Researcher: The target is a DUF4145 domain-containing protein from Gammaproteobacteria: MESSTKLAEKTIRFMELLPAGGDKTLIILKGHLLIEELLTELLQEKLKTENPLEIKVDQNTNFALKLNLCWALIQQDIKLEIWPFIKELNSIRNKMAHAVVPKGIEEKINTFTKAVSSYEHYLMPKSRGGDLEFCIAWLFIVLSQYLHQVKNS

The starting minibinder is: MLLELSEEEFEKLDEQLEELFKEKKEKGISYADLVEEFAKMNGMSEESANYYVFFYLMRKRKKQKQ

Modeller: All structures and binding effects here are computed predictions, and none is measured.

Researcher: Is the binder swap F10M a gain or a loss for binding?

Modeller: A predicted wash, so the starting design remains the incumbent. In the binder's first helix, F10 rests against target P125 and K126. Methionine leaves these and only grazes target Y122 and L123. New contacts elsewhere, including binder Y52 against target L123, may compensate.

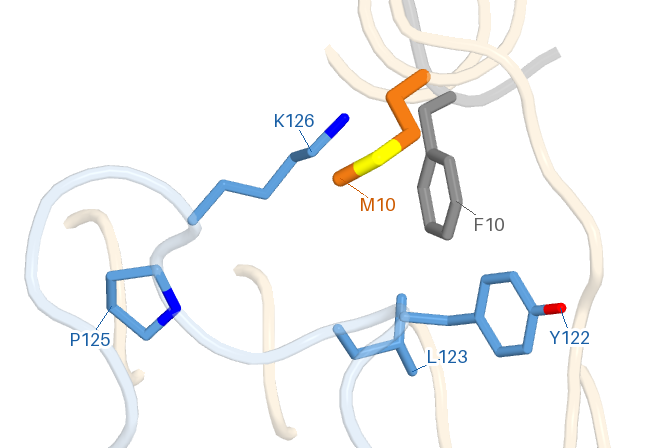
F10M beside target Y122, L123, P125 and K126, with the old side chain gray, the new one orange and target residues blue. In every panel, a dashed line is a polar contact in that particular model; some don't hold up in repeat predictions, and the text doesn't count them.

Researcher: Does F55I improve affinity?

Modeller: Yes, predicted affinity improves, and this candidate becomes the incumbent. Position 55, in the binder's third helix, keeps its contacts with target F134, W138 and I141 but gives up A137. The pose shifts, so the smaller, branched side chain may let the helix settle better on this hydrophobic surface.

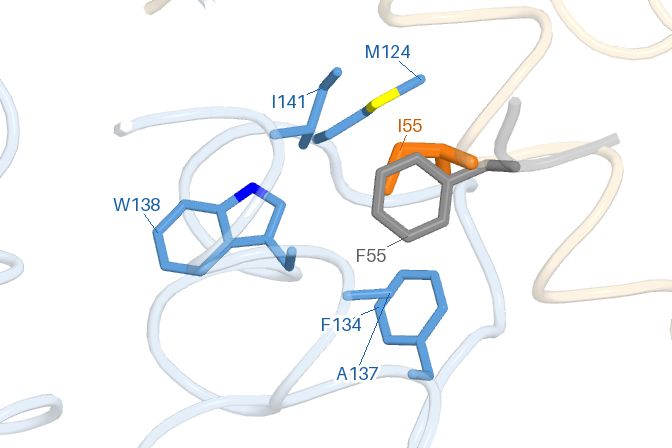
F55I with target M124, F134, A137, W138 and I141.

Researcher: Briefly: E7I/E46K/F54L and binding?

Modeller: They improve it in the prediction, and all are carried forward with F55I. In the third helix, L54 meets the same target residues as the phenylalanine: T11, F14, M15, A137 and I141. In the first, I7 loses glutamate's salt bridge to target K126, while K46, early in the third, leaves target S4 and skims Q145. Leucine may fit the largely nonpolar patch better, but no swap can be credited alone.

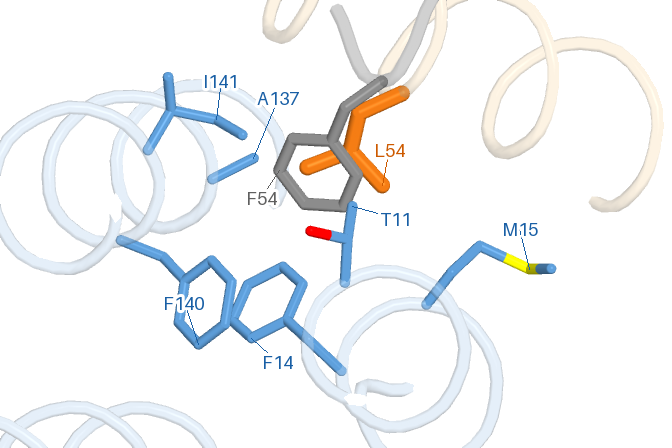
F54L with target T11, F14, M15, A137 and I141.

Researcher: What is the impact of Y31F on binding strength?

Modeller: Computed strength decreases sharply, and the incumbent stays. From the binder's second helix, Y31 lies against target A8, T11 and I12. Without the hydroxyl, the ring loses T11, and binder N50 moves its hydrogen bond from target Q145 to T11. The hydroxyl seems to matter, although it shows no hydrogen bond to the target that would explain so large a loss.

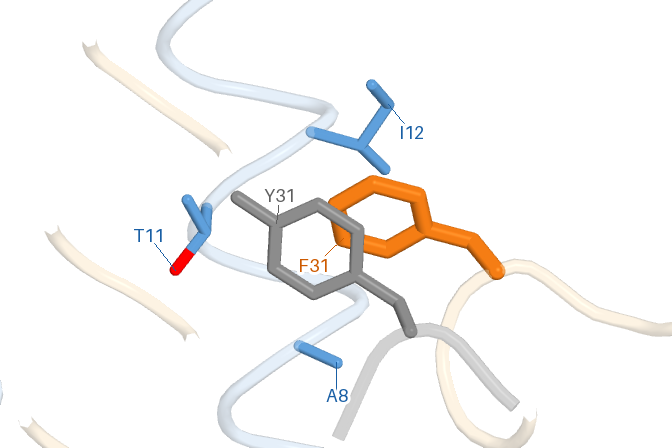
Y31F with target A8, T11 and I12.

Researcher: Is I7L/K46E/L54M a gain or a loss?

Modeller: A predicted loss, so it is dropped. L7 has no lasting target contact, and E46 only brushes target S4. M54 reaches the same patch as leucine, but the pose shifts and binder F10 trades target M124 and P125 for K126. Methionine's flexibility could be a cost, though the swaps cannot be separated.

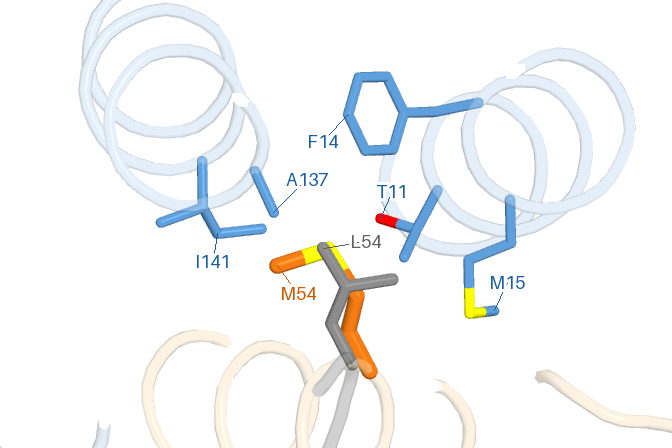
L54M with target T11, F14, M15, A137 and I141.

Researcher: Does L2P/A32L/I55F improve affinity?

Modeller: No, modelled affinity drops steeply, and the incumbent holds. In the binder's opening loop, P2 exchanges a faint contact with target H121 for one with W138. In the second helix, L32 meets target T5 instead of S4. The incumbent's I55 now sits on target M124 and F134, and F55 adds L123, A137, W138 and I141. Touching more need not mean fitting better: phenylalanine has already lost to isoleucine here and plausibly shares the blame.

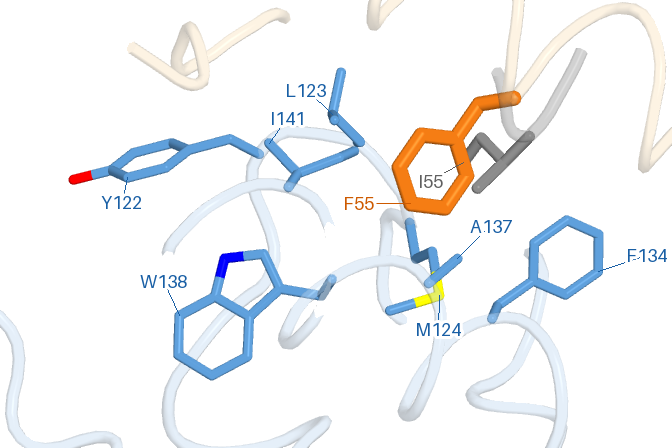
I55F with target L123, M124, F134, A137, W138 and I141.

Researcher: Briefly: E4G/Y51A/L57M and binding?

Modeller: Little predicted effect, so the swaps are not kept. Binder position 4, in the loop, has no stable contact either way. In the third helix, Y51 lies against target Y122, A137, W138 and I141 and hydrogen-bonds to the F134 backbone, whereas alanine retains only I141. M57 engages target I12 and M15, where leucine merely grazes M15, which may offset the missing ring.

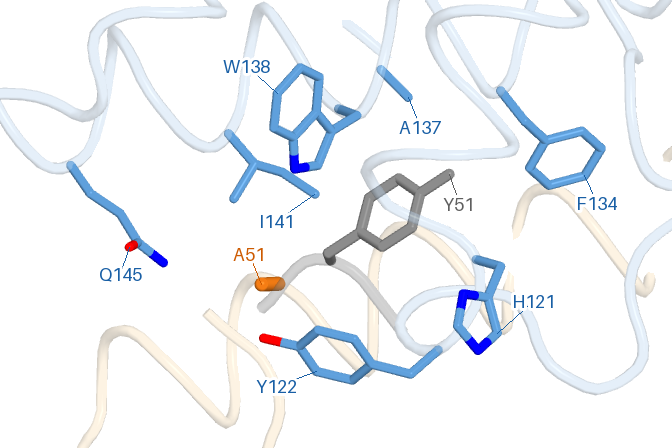
Y51A with target Y122, F134, A137, W138 and I141.

Researcher: How does M58E/R61W/K62Y affect binding strength?

Modeller: Expected strength decreases greatly, and the candidate is rejected. Late in the incumbent's third helix, M58 covers target E133, F134 and A137, R61 hydrogen-bonds to the backbone of target M15 and L18, and K62 forms salt bridges with target D131 and E133. The candidate cannot be placed reliably, so its contacts are unknown. Removing positive charges and adding a negative one beside that acidic pair is a plausible cause.

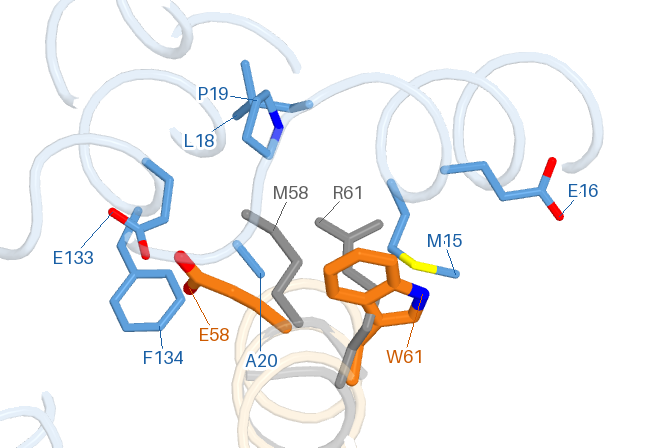
M58E and R61W laid onto the earlier design's pose, with target M15, L18, E133 and F134.

Researcher: Is Y51A/M58L/K62R a gain or a loss?

Modeller: Neither, by the prediction, and the incumbent stays. A51 again keeps only target I141. L58 holds target F134 and exchanges E133 and A137 for M15. R62 retains the salt bridge to target D131, loses that to E133 and approaches the like-charged R128. Keeping 58 hydrophobic and 62 positive may be why this is tolerated.

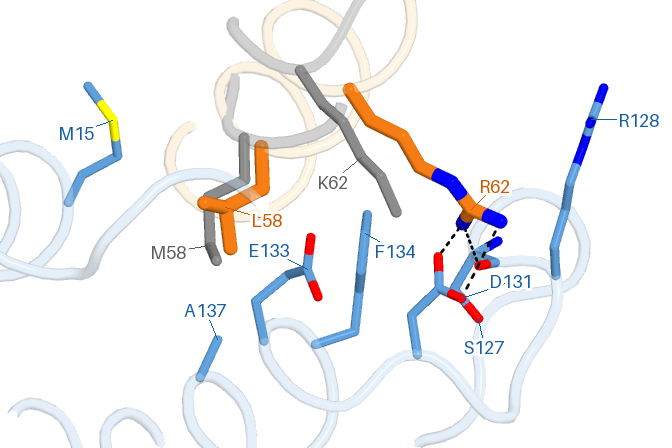
K62R and M58L with target M15, R128, D131, E133 and F134.

Researcher: Does Y51D improve affinity?

Modeller: No, predicted affinity drops heavily, so tyrosine stays. In a shifted pose, aspartate still touches target I141 and hydrogen-bonds to S144, Q145 and H148, but leaves Y122, A137 and W138. Since alanine is tolerated in combinations, the likelier problem is the cost of putting a charge against a hydrophobic surface, more than the missing ring.

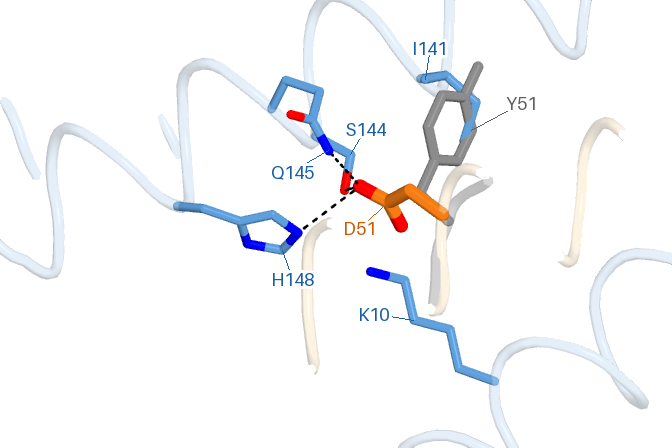
Y51D, the old binder laid onto the new pose, with target I141, S144, Q145 and H148.

Researcher: Briefly: E11K/Y31F/S48E and binding?

Modeller: They impair computed binding severely and are discarded. Binder positions 11 and 48, in the first and third helices, make no persistent target contact before or after. F31 again loses target T11. Y31F alone is very costly and could account for the result.

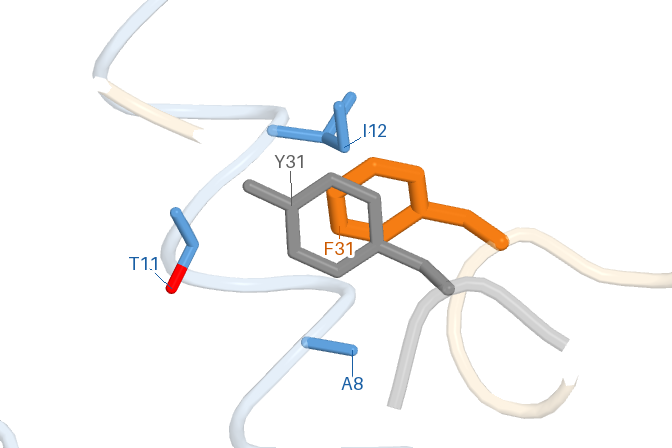
Y31F in this combination, with target A8, T11 and I12.

Researcher: What does Y31W/R59T/K65E do to binding strength?

Modeller: Predicted strength is essentially unaffected, and the incumbent remains. W31 keeps only target I12. In the third helix, T59 meets target R128 in place of F134, and position 65 still just skims A20. Binder D14 gains a salt bridge to target R128. That bridge or tryptophan's broad ring may compensate, but contact from 31 to target T11 is apparently not always required.

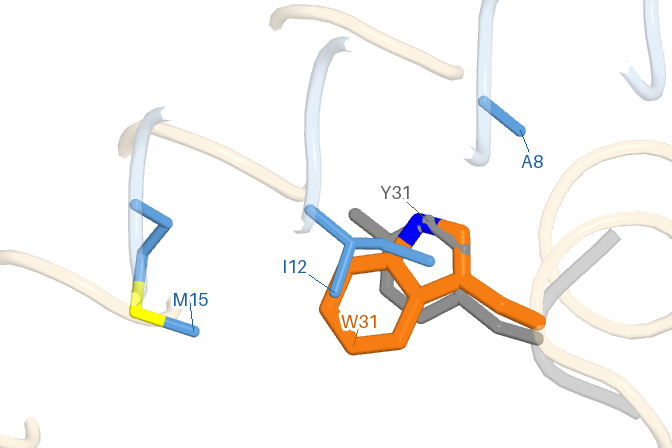
Y31W, the old binder laid onto the new pose, with target A8, I12 and M15.

Researcher: Is E47P a gain or a loss?

Modeller: A large predicted loss, so it is dropped. Early in the third helix, E47 lightly touches target I141, V142 and Q145. Proline presses against Q145, and binder N50 loses its hydrogen bond there. Neutral candidates lose that bond too, so the contacts explain little. Proline, lacking a backbone NH, may distort the helix.

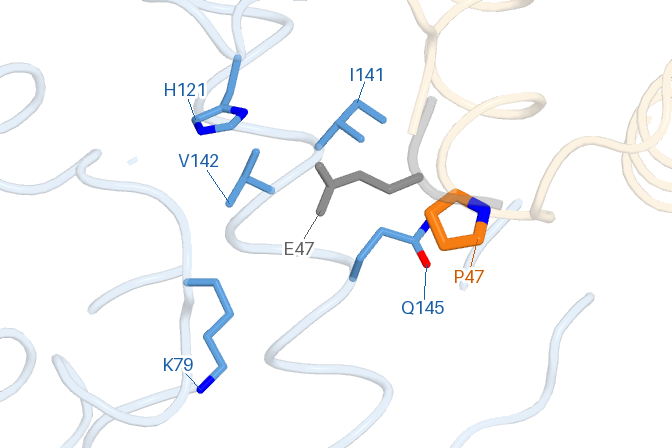
E47P with target I141, V142 and Q145.

Researcher: Does Y31T improve affinity?

Modeller: No, modelled affinity falls a long way, and Y31 stays. Threonine touches target I12 but loses A8 and T11, and the pose shifts. A hydroxyl on a short side chain seems no substitute. The tolerated residues, tyrosine and, in combination, tryptophan, both offer a large ring with a polar group.

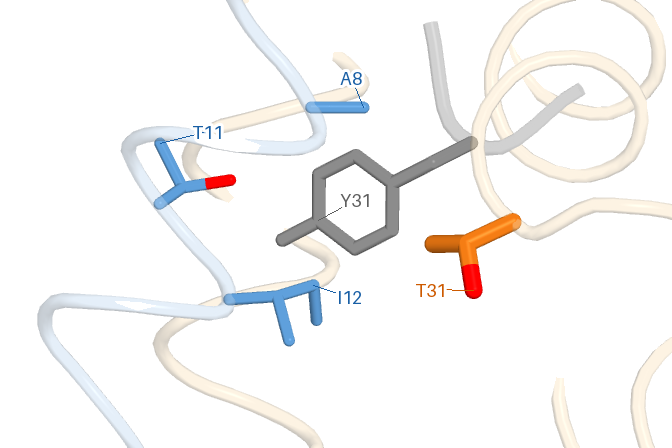
Y31T with target A8, T11 and I12.

Researcher: Briefly: I55V and binding?

Modeller: No appreciable effect is predicted, so I55 is retained. Valine rests on target M124 and F134 just as isoleucine does, suggesting that a compact, branched hydrophobic side chain suffices.

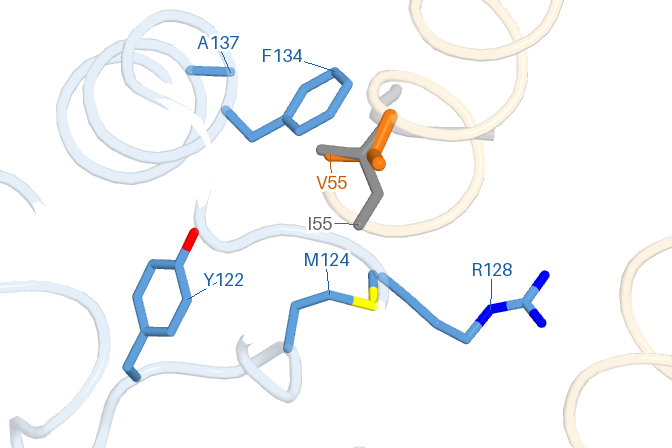
I55V with target Y122, M124, F134 and A137.

Researcher: What is the impact of A32G on binding strength?

Modeller: Computed strength decreases sharply, and alanine stays. A32 sits against target S4, whereas glycine only grazes A8, and binder I55 also loses target M124. Removing the methyl group may both cost a snug contact and loosen the second helix.

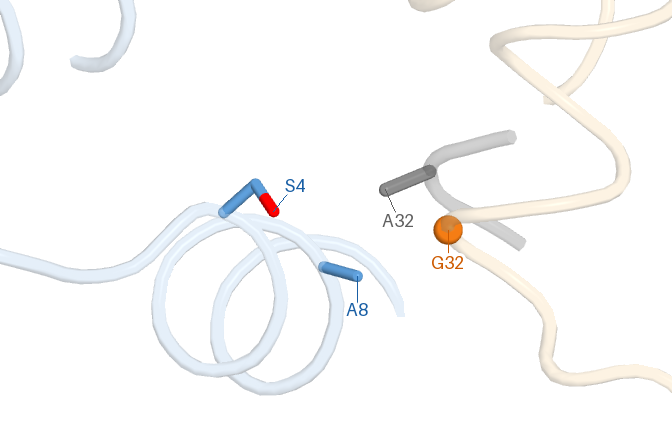
A32G with target S4 and A8.

Researcher: Which design is best overall?

Modeller: The incumbent, carrying E7I/E46K/F54L/F55I. It is predicted to bind far better than the start, with a confidently modelled interface: MLLELSIEEFEKLDEQLEELFKEKKEKGISYADLVEEFAKMNGMSKESANYYVLIYLMRKRKKQKQ

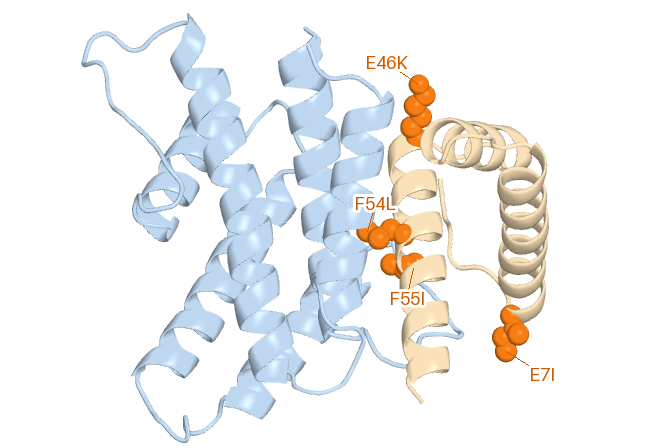
The final complex, target pale blue and binder pale orange, with side chains that differ from the start as orange spheres.

Researcher: What does this target want from a binder?

Modeller: The predictions favor a helix laying moderately sized hydrophobic side chains across target M15, M124, F134, A137 and I141: leucine at 54, isoleucine or valine at 55, and methionine or perhaps leucine at 58. Binder Y51 covers target W138, though alanine is tolerated in combinations. At the edge, they favor R61 reaching the backbone of target M15 and L18, and a positive residue at 62 near target D131, although neither is examined alone. On the second helix, they favor tyrosine, or possibly tryptophan, at 31 and alanine at 32.

They disfavor phenylalanine or threonine at 31, glycine at 32, proline at 47, aspartate at 51, phenylalanine at 55, and an acidic 58 combined with aromatics at 61 and 62.